Substitutions in a minibinder against a Ligilactobacillus dithiol-disulfide isomerase

A phenylalanine on one helix of the target, a dithiol-disulfide isomerase from Ligilactobacillus, meets aromatic, polar and sulfur-bearing side chains from a 68-residue minibinder. Nothing here is measured in an experiment: all structures and outcomes are computed predictions.

Target sequence: MLELYLFINPLGSTCYHAEQNILKLVELSKSKIRFKFVPLLNINSISSIMSSYGIDACDLKKRNQISQVLFRSAIDYKAAMFQGTKRGRKFLMTIQQEIHENHRDYTDELVLESAEKSRLDVEMFLADRQSDLAVKCFKQDQKLAADLKVQTHPTLVVYNLAGYDCGFSIKDCDSLEALEDLLLSNDPKDFICDDARGALKKNLHTNLHPLFKQK

Starting binder sequence: GPLTPEEHREQFRELLKFVRQMLDVGFDDVKEMLEAVIDAAQQDSGLSLDELITSDEQRELIEEIRRR

The predicted pose of the binder on its target:
Amino acid sequence: MLELYLFINPLGSTCYHAEQNILKLVELSKSKIRFKFVPLLNINSISSIMSSYGIDACDLKKRNQISQVLFRSAIDYKAAMFQGTKRGRKFLMTIQQEIHENHRDYTDELVLESAEKSRLDVEMFLADRQSDLAVKCFKQDQKLAADLKVQTHPTLVVYNLAGYDCGFSIKDCDSLEALEDLLLSNDPKDFICDDARGALKKNLHTNLHPLFKQK
Amino acid sequence: GPLTPEEHREQFRELLKFVRQMLDVGFDDVKEMLEAVIDAAQQDSGLSLDELITSDEQRELIEEIRRR
Repeated sequence: MLELYLFINPLGSTCYHAEQNILKLVELSKSKIRFKFVPLLNINSISSIMSSYGIDACDLKKRNQISQVLFRSAIDYKAAMFQGTKRGRKFLMTIQQEIHENHRDYTDELVLESAEKSRLDVEMFLADRQSDLAVKCFKQDQKLAADLKVQTHPTLVVYNLAGYDCGFSIKDCDSLEALEDLLLSNDPKDFICDDARGALKKNLHTNLHPLFKQK
Repeated sequence: GPLTPEEHREQFRELLKFVRQMLDVGFDDVKEMLEAVIDAAQQDSGLSLDELITSDEQRELIEEIRRR
């Protein structure tokens, strides 16, 4: 069973589109796919948001505002996940739809609306979003990214691909067709020839980057 | 209106607090993040780093990260 971890900027438009592609990929798959969207925040998370809004990279006040909103959005997502991965994912993508398609700001009003639309227990969510546990879960996500050497978003990490016992990373998540061809192929020989350790790199699709040595 | 020097110091303090949060969560590029924050703060304010720092805790954080 494929396991997918998509590392995301919660407020990034490119990450929102990658998430939509993963949901469509899961729907197209004849086999069950386990998947999770994992928040990853770094300097590129802040810089990409500033750039997308045309904000001067040296604008300290706006950088501060964006940094605080990004951290808040990641913690809110982790808090929503306490009520189940399906509801937490719905919360995240409801907010992302309003921001990117309806041009809303990340506000407490939007957060509350999105919690209600996602069928969260709102009283529990409002407590959880202020909790040390939500911050601890976010810290664990950053450690997971660091352990996997994931430094950019969106990045898709894949396990159990084609019977391999190592993980792979995919940084180009823009094309659903490319992801479908790469991940839903029933012929592992199309991607991997194991005649020598050097040959593995030569036979991999250029979009697949092994995280660990095979065997 | 333009920010006063004290308002710039407050913004810098809040950004260093964010940098501390990212250090605590195991952020791989925290050194690059720190230098970007310092560069942005100096350019935005026209103040030197010594003029932006208001506490020994901030100085210690900066030194800790720069040694990485």

That phenylalanine is the target's Phe71, and its starting partners are Phe18, Gln21 and Met22 in the binder's first helix. The binder's second helix lies against the target's Ile43, Cys58 and Leu60, and the connecting loop meets the target's Leu41 and Asn42. Each mutant is made from the running best, initially the starting design, and compared with it.

1. Q: What do L15V and V25S do together? A: Computed binding goes down. In the first helix, Leu15 rests on the target's Leu60, Arg63 and Asn64, and Val25 on its Phe138 and Lys139. Valine suits helices less well than leucine, and serine gives up nonpolar surface. Either could matter, but the mutant has no reliable pose to examine.

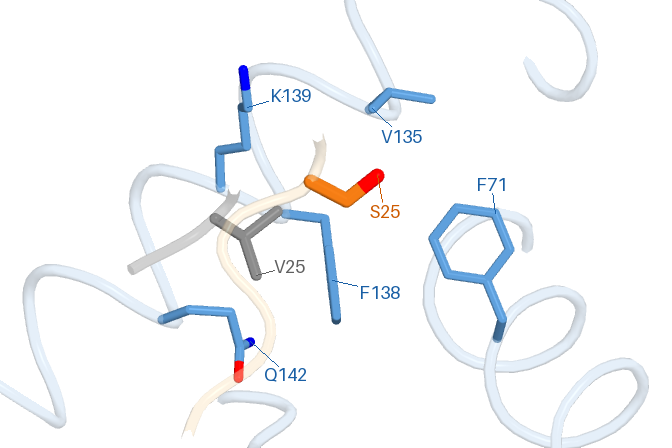
V25S near the target's Phe138 and Lys139, with the old side chain gray, the new one orange and target residues blue. Dashes in these pictures mark polar contacts in a single prediction; the discussion ignores those that don't recur across predictions.

2. Q: How does A36Y fare? A: It comes out far behind in the prediction. Ala36, in the second helix, sets its methyl group against the target's Ile43. The mutant cannot be placed with confidence, but a reasonable inference is that a tyrosine ring needs more room than this spot offers.

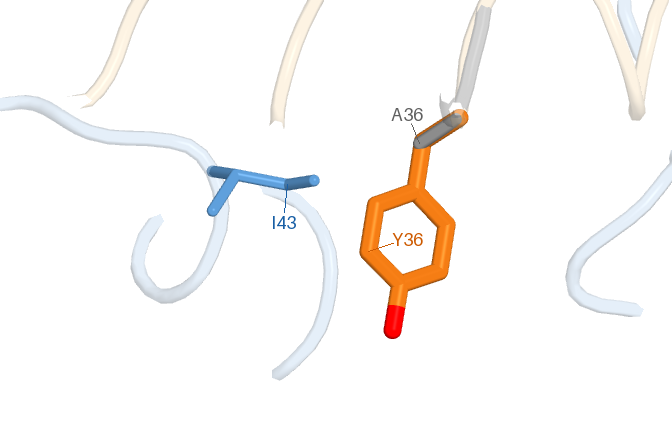
A36Y laid onto the earlier design's pose, beside the target's Ile43.

3. Q: What follows from Q11S with F27Y? A: Computed binding goes down sharply. Gln11, in the first helix, touches the target's Leu60 and Lys61 and hydrogen-bonds to its Asn64, while the loop's Phe27 lies on the target's Leu41 and Asn42. Serine may be too short to stand in for glutamine, or tyrosine's hydroxyl may fit poorly. With no dependable pose, the cause stays open.

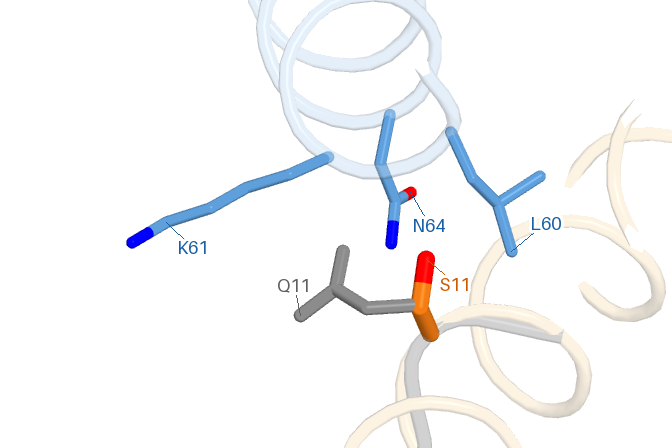
Q11S overlaid on the earlier pose, with the target's Leu60, Lys61 and Asn64.

4. Q: What is the effect of D44Y alone? A: The mutant falls far behind in the prediction. Asp44, in the second helix, sits against the target's Cys58 and Leu60 and hydrogen-bonds to that leucine's backbone. A compact carboxylate is a good partner for a backbone NH, and tyrosine probably cannot copy its geometry, although the new arrangement is uncertain.

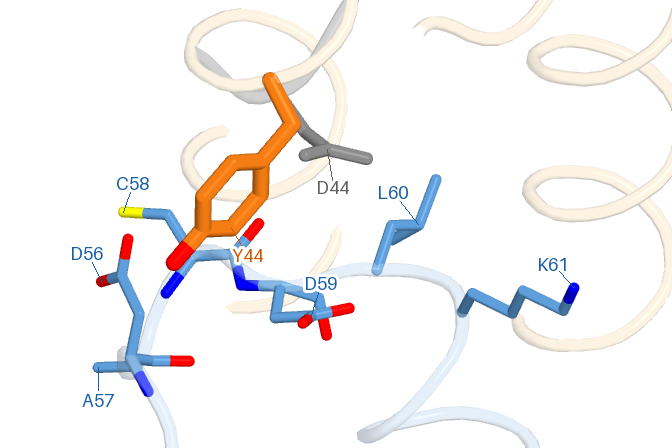
D44Y superimposed on the earlier pose, near the target's Cys58, Asp59 and Leu60.

5. Q: Where does the pair Q21I and A41V land? A: It comes out behind in the prediction. The binder's Gln21 leans on the target's Phe71, and Ala41, in the second helix, on the target's Leu60. Both replacements branch close to the backbone, which can be awkward in a helix, but no trustworthy pose shows whether either causes trouble.

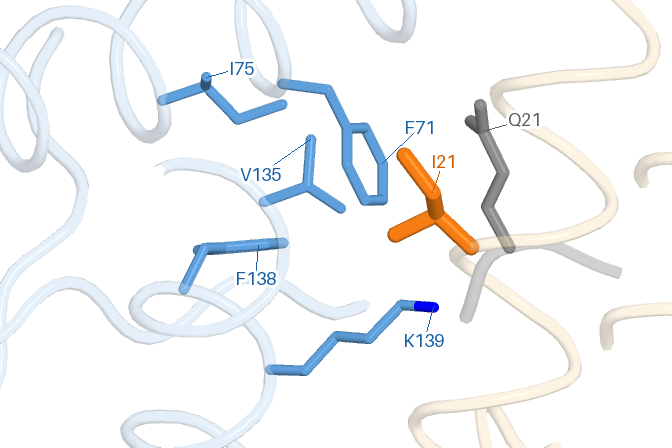
Q21I with the target's Phe71, Val135 and Phe138.

6. Q: What happens with D29G and D44L? A: Computed binding goes down. The loop's Asp29 only grazes the target's Asn42 and Ile43, though glycine there could loosen the loop. At binder position 44, leucine's side chain cannot hydrogen-bond to the target's Leu60 backbone. That loss would fit the D44Y result too, but this mutant's pose is unresolved.

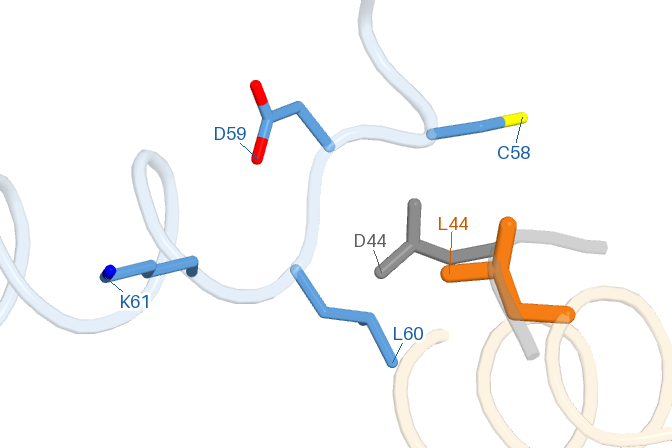
D44L beside the target's Cys58, Asp59 and Leu60.

7. Q: And if D44L is paired with Q11M? A: The mutant comes out far behind in the prediction. The binder's Gln11 and Asp44 hydrogen-bond to the target's Asn64 and Leu60 backbone, respectively, and both become nonpolar. No firm pose emerges, but the result suggests that hydrophobic bulk is a poor replacement for polar partners on this patch.

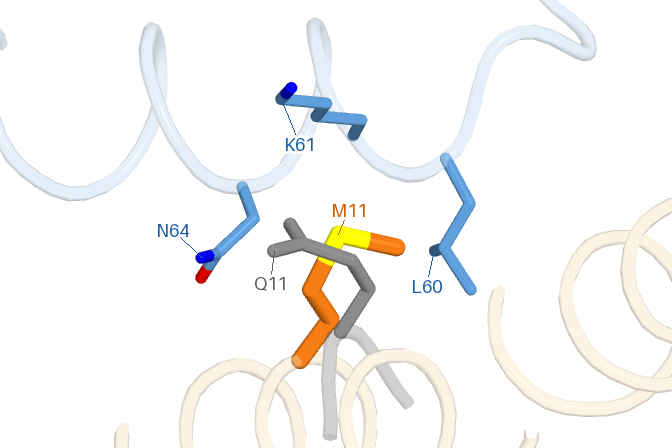
Q11M with the target's Leu60, Lys61 and Asn64.

8. Q: How do V25L and A40S compare with the running best? A: They come out behind in the prediction, so the starting design stays. Val25 meets the target's Phe138 and Lys139, and Ala40, in the second helix, meets its Cys58. Leucine might crowd the first site, or serine might be too polar for the second. The modelled placement is too uncertain to tell.

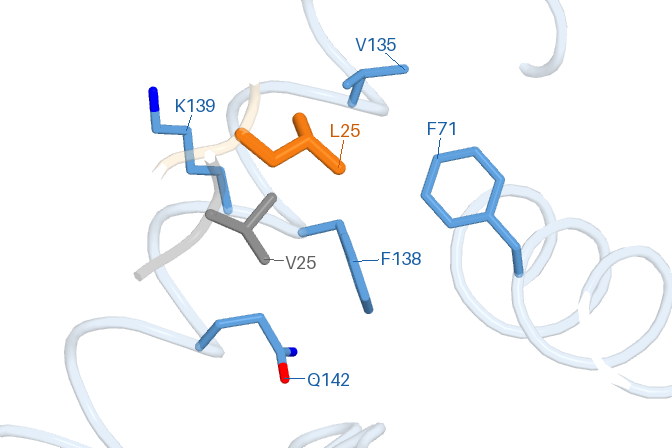
V25L among the target's Phe138, Lys139 and Gln142.

9. Q: What comes of L15A with D24N? A: Computed binding goes up greatly, and this mutant becomes the running best. Ala15 keeps the target's Leu60 but gives up its Arg63 and Asn64. Further along the first helix, Asp24 hardly reaches the target's Lys139, whereas Asn24 makes a backbone hydrogen bond with it. The binder's Ala41 and Asp44 stop packing against Leu60, and Asp44 nears the target's like-charged Asp59. The smaller alanine may let the helix settle, or the new bond may help, but neither substitution is tested alone.

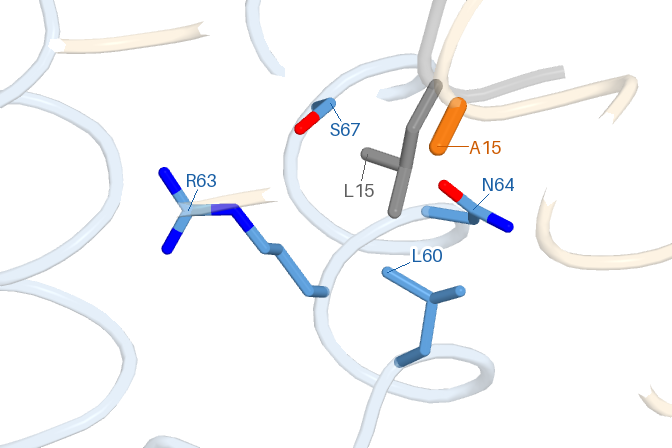
L15A facing the target's Leu60, Arg63 and Asn64.

10. Q: What do A15L and Q21M do? A: They send computed binding far down. The restored Leu15 still touches the target's Leu60, but Met21 leaves the target's Phe71 for its Asn64, Ser67 and Gln68. The pose shifts: the binder's Gln11 loses Lys61 and its hydrogen bonds to Asn64, while the binder's Glu14 moves onto that patch. Either substitution could be displacing the helix.

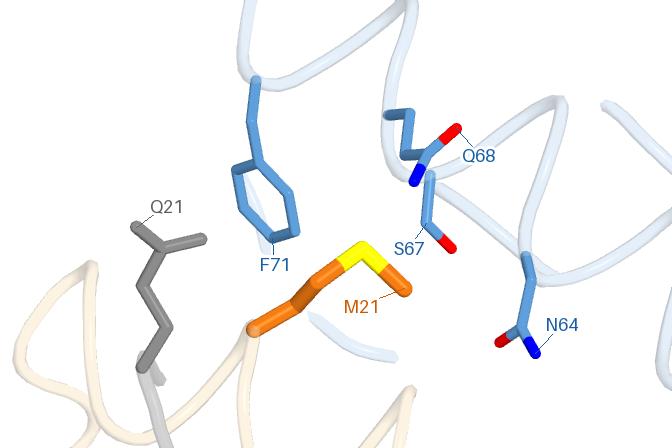
Q21M with the target's Asn64, Ser67, Gln68 and Phe71.

11. Q: How does D28A with Q43K turn out? A: It comes out ahead in the prediction, and both substitutions are carried forward. In the running best, the loop's Asp28 only brushes the target's Ala146, and Ala28 has no lasting contact. Lys43, in the second helix, lies on the target's Cys58 as glutamine does. These contacts do not explain the gain, though making an acidic binder less negative might contribute.

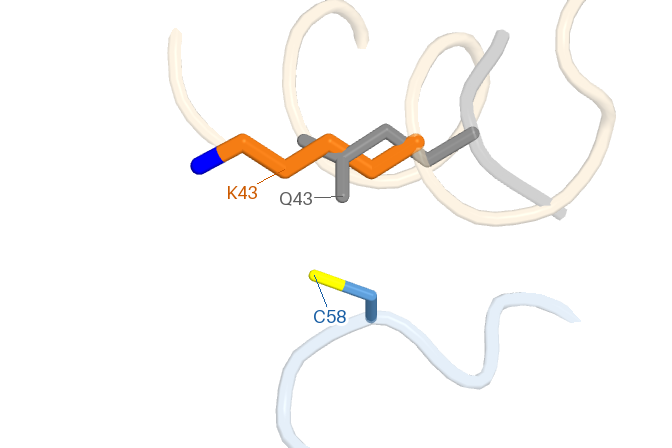
Q43K beside the target's Cys58.

12. Q: What is the result of A15L with D29H? A: Computed binding goes down steeply. Beforehand, Ala15 sits on the target's Leu60 and Asp29 skims its Asn42; afterwards, no pose is convincing. Both mutants that restore Leu15 fall far behind, which suggests that a small residue suits this position, although each carries a second substitution.

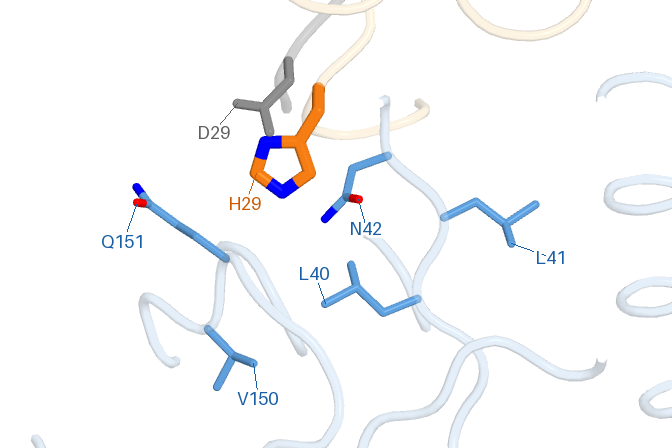
D29H near the target's Leu41, Asn42 and Gln151.

13. Q: What does F27S do by itself? A: Computed binding goes up, giving a new running best. Phe27 rests on the target's Leu41, Asn42 and Phe138, whereas Ser27 makes only glancing contact with the first two. Elsewhere, the binder's Met22 gains Leu41, its Phe18 gains the target's Ile46, and its Ala15 gains a backbone hydrogen bond to the target's Asn64, while its Asn24 loses the bond to Lys139. Removing the ring plausibly lets the first helix seat better.

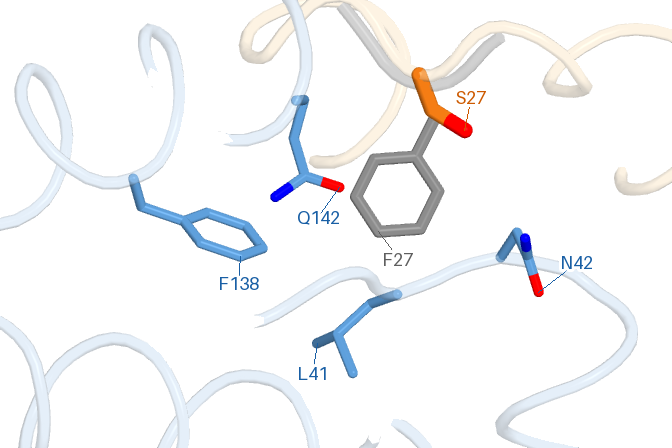
F27S with the target's Leu41, Asn42 and Phe138.

14. Q: How does Q21I fare on its own? A: It comes out about level in the prediction and is not kept. Like glutamine, isoleucine lies against the target's Phe71. The binder's Met22 loses that ring while its Asn24 regains the backbone bond to the target's Lys139, changes that may offset each other. This hints at A41V as the problem in mutant 5, though the background differs.

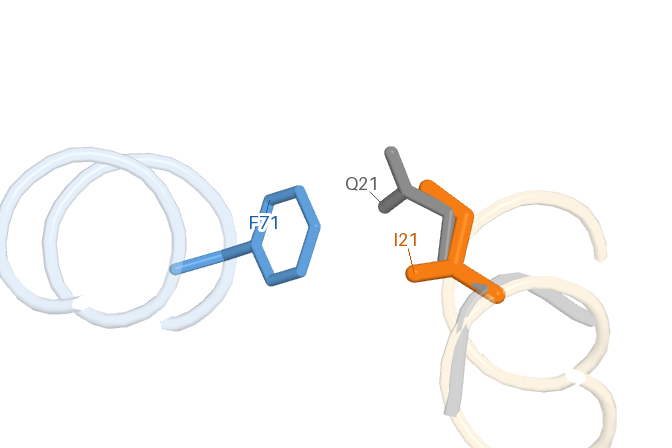
Q21I against the target's Phe71.

15. Q: What about D29S? A: Computed binding is essentially unchanged, and the running best stands. Asp29 now contacts the target's Asn42 and Ile43 and hydrogen-bonds to the Ile43 backbone. Serine keeps Asn42 and the hydrogen bond, while the binder's Met33 takes up the packing against Ile43. A short polar side chain seems sufficient here, with or without a charge.

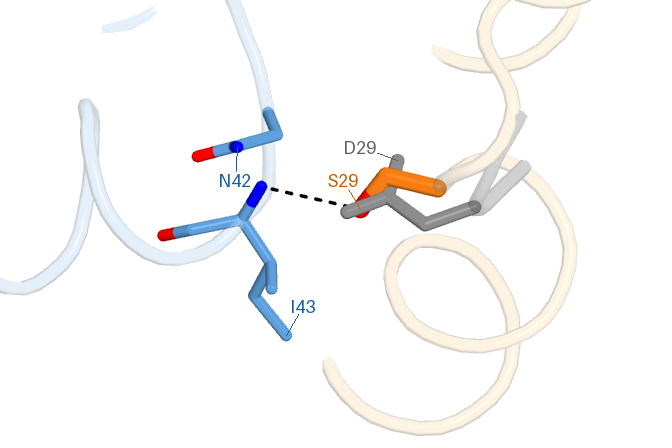
D29S beside the target's Asn42 and Ile43.

16. Q: Where do Q11K and M22W leave the design? A: It comes out behind in the prediction. Lys11 retains the target's Leu60 and Lys61 and the backbone bond to Asn64, but loses glutamine's side-chain hydrogen bond. Trp22 keeps the target's Leu41, trades Phe71 for Phe138 and hydrogen-bonds to Ser67. The binder's Phe18 exchanges the target's Ile46 and Phe71 for the polar Asn64 and Gln68. The lost bond, the disturbed hydrophobic cluster or both may be responsible.

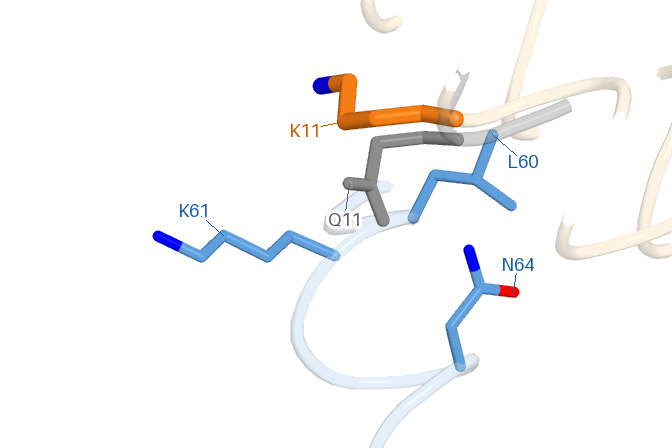
Q11K with the target's Leu60, Lys61 and Asn64.

17. Q: What is the effect of V25R with M33L? A: Computed binding goes down by a wide margin. Arg25 keeps the target's Phe138 but swaps Lys139 and Gln142 for Phe71 and Val135, bringing a charge among nonpolar groups. In the second helix, Met33 lies on the target's Asn42, whereas Leu33 scarcely reaches its Ile46 and Arg63. The binder's Phe18 and Gln21 both lose Phe71, and its Ala15 loses the bond to Asn64. Arginine may be displacing the ring's partners, though M33L could share the blame.

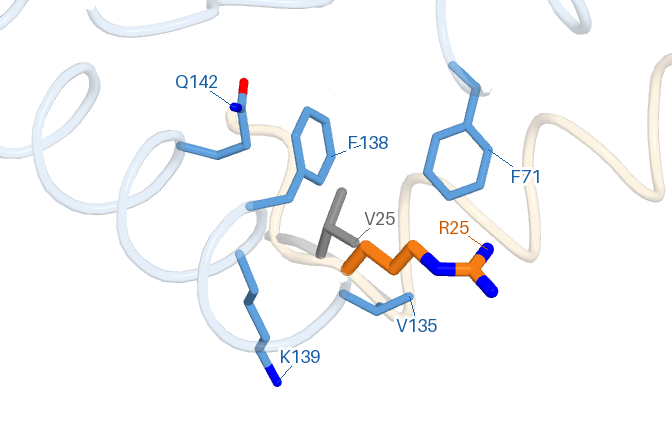
V25R among the target's Phe71, Val135 and Phe138.

The overall best is mutant 13, which carries L15A, D24N, F27S, D28A and Q43K. It comes out far ahead of the starting design in the prediction, with a confidently modelled interface.

Final binder sequence: GPLTPEEHREQFREALKFVRQMLNVGSADVKEMLEAVIDAAQKDSGLSLDELITSDEQRELIEEIRRR

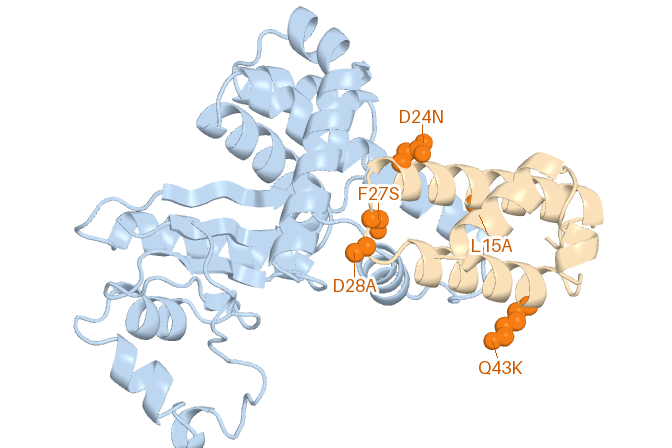
The final complex, with the target pale blue, the binder pale orange and side chains that differ from the start as orange spheres.

The predictions favor a hydrophobic center, with the binder's Phe18 and Met22 on the target's Phe71 and reaching its Ile46 and Leu41, respectively. Binder position 21 meets the same ring and accepts glutamine or isoleucine, while a compact Val25 covers the target's Phe138, Lys139 and Gln142. Polar side chains flank this center: Gln11 bonds to the target's Asn64, Asp44 to its Leu60 backbone, and aspartate or serine at position 29 to its Ile43 backbone.

They also favor small residues at several binder positions: serine over phenylalanine at 27, alanine over tyrosine at 36, and probably alanine at 15. The binder's Met33 on the target's Asn42, and its Ala40 and Lys43 on the target's Cys58, complete the interface, though the evidence for these, as for Asn24 and Ala28, comes only from paired substitutions.

The changes to avoid, as far as computed binding shows, are bulk at binder positions 15 and 36, loss of the hydrogen-bonding groups of Gln11 and Asp44, and large or charged replacements that disturb the packing around the target's Phe71.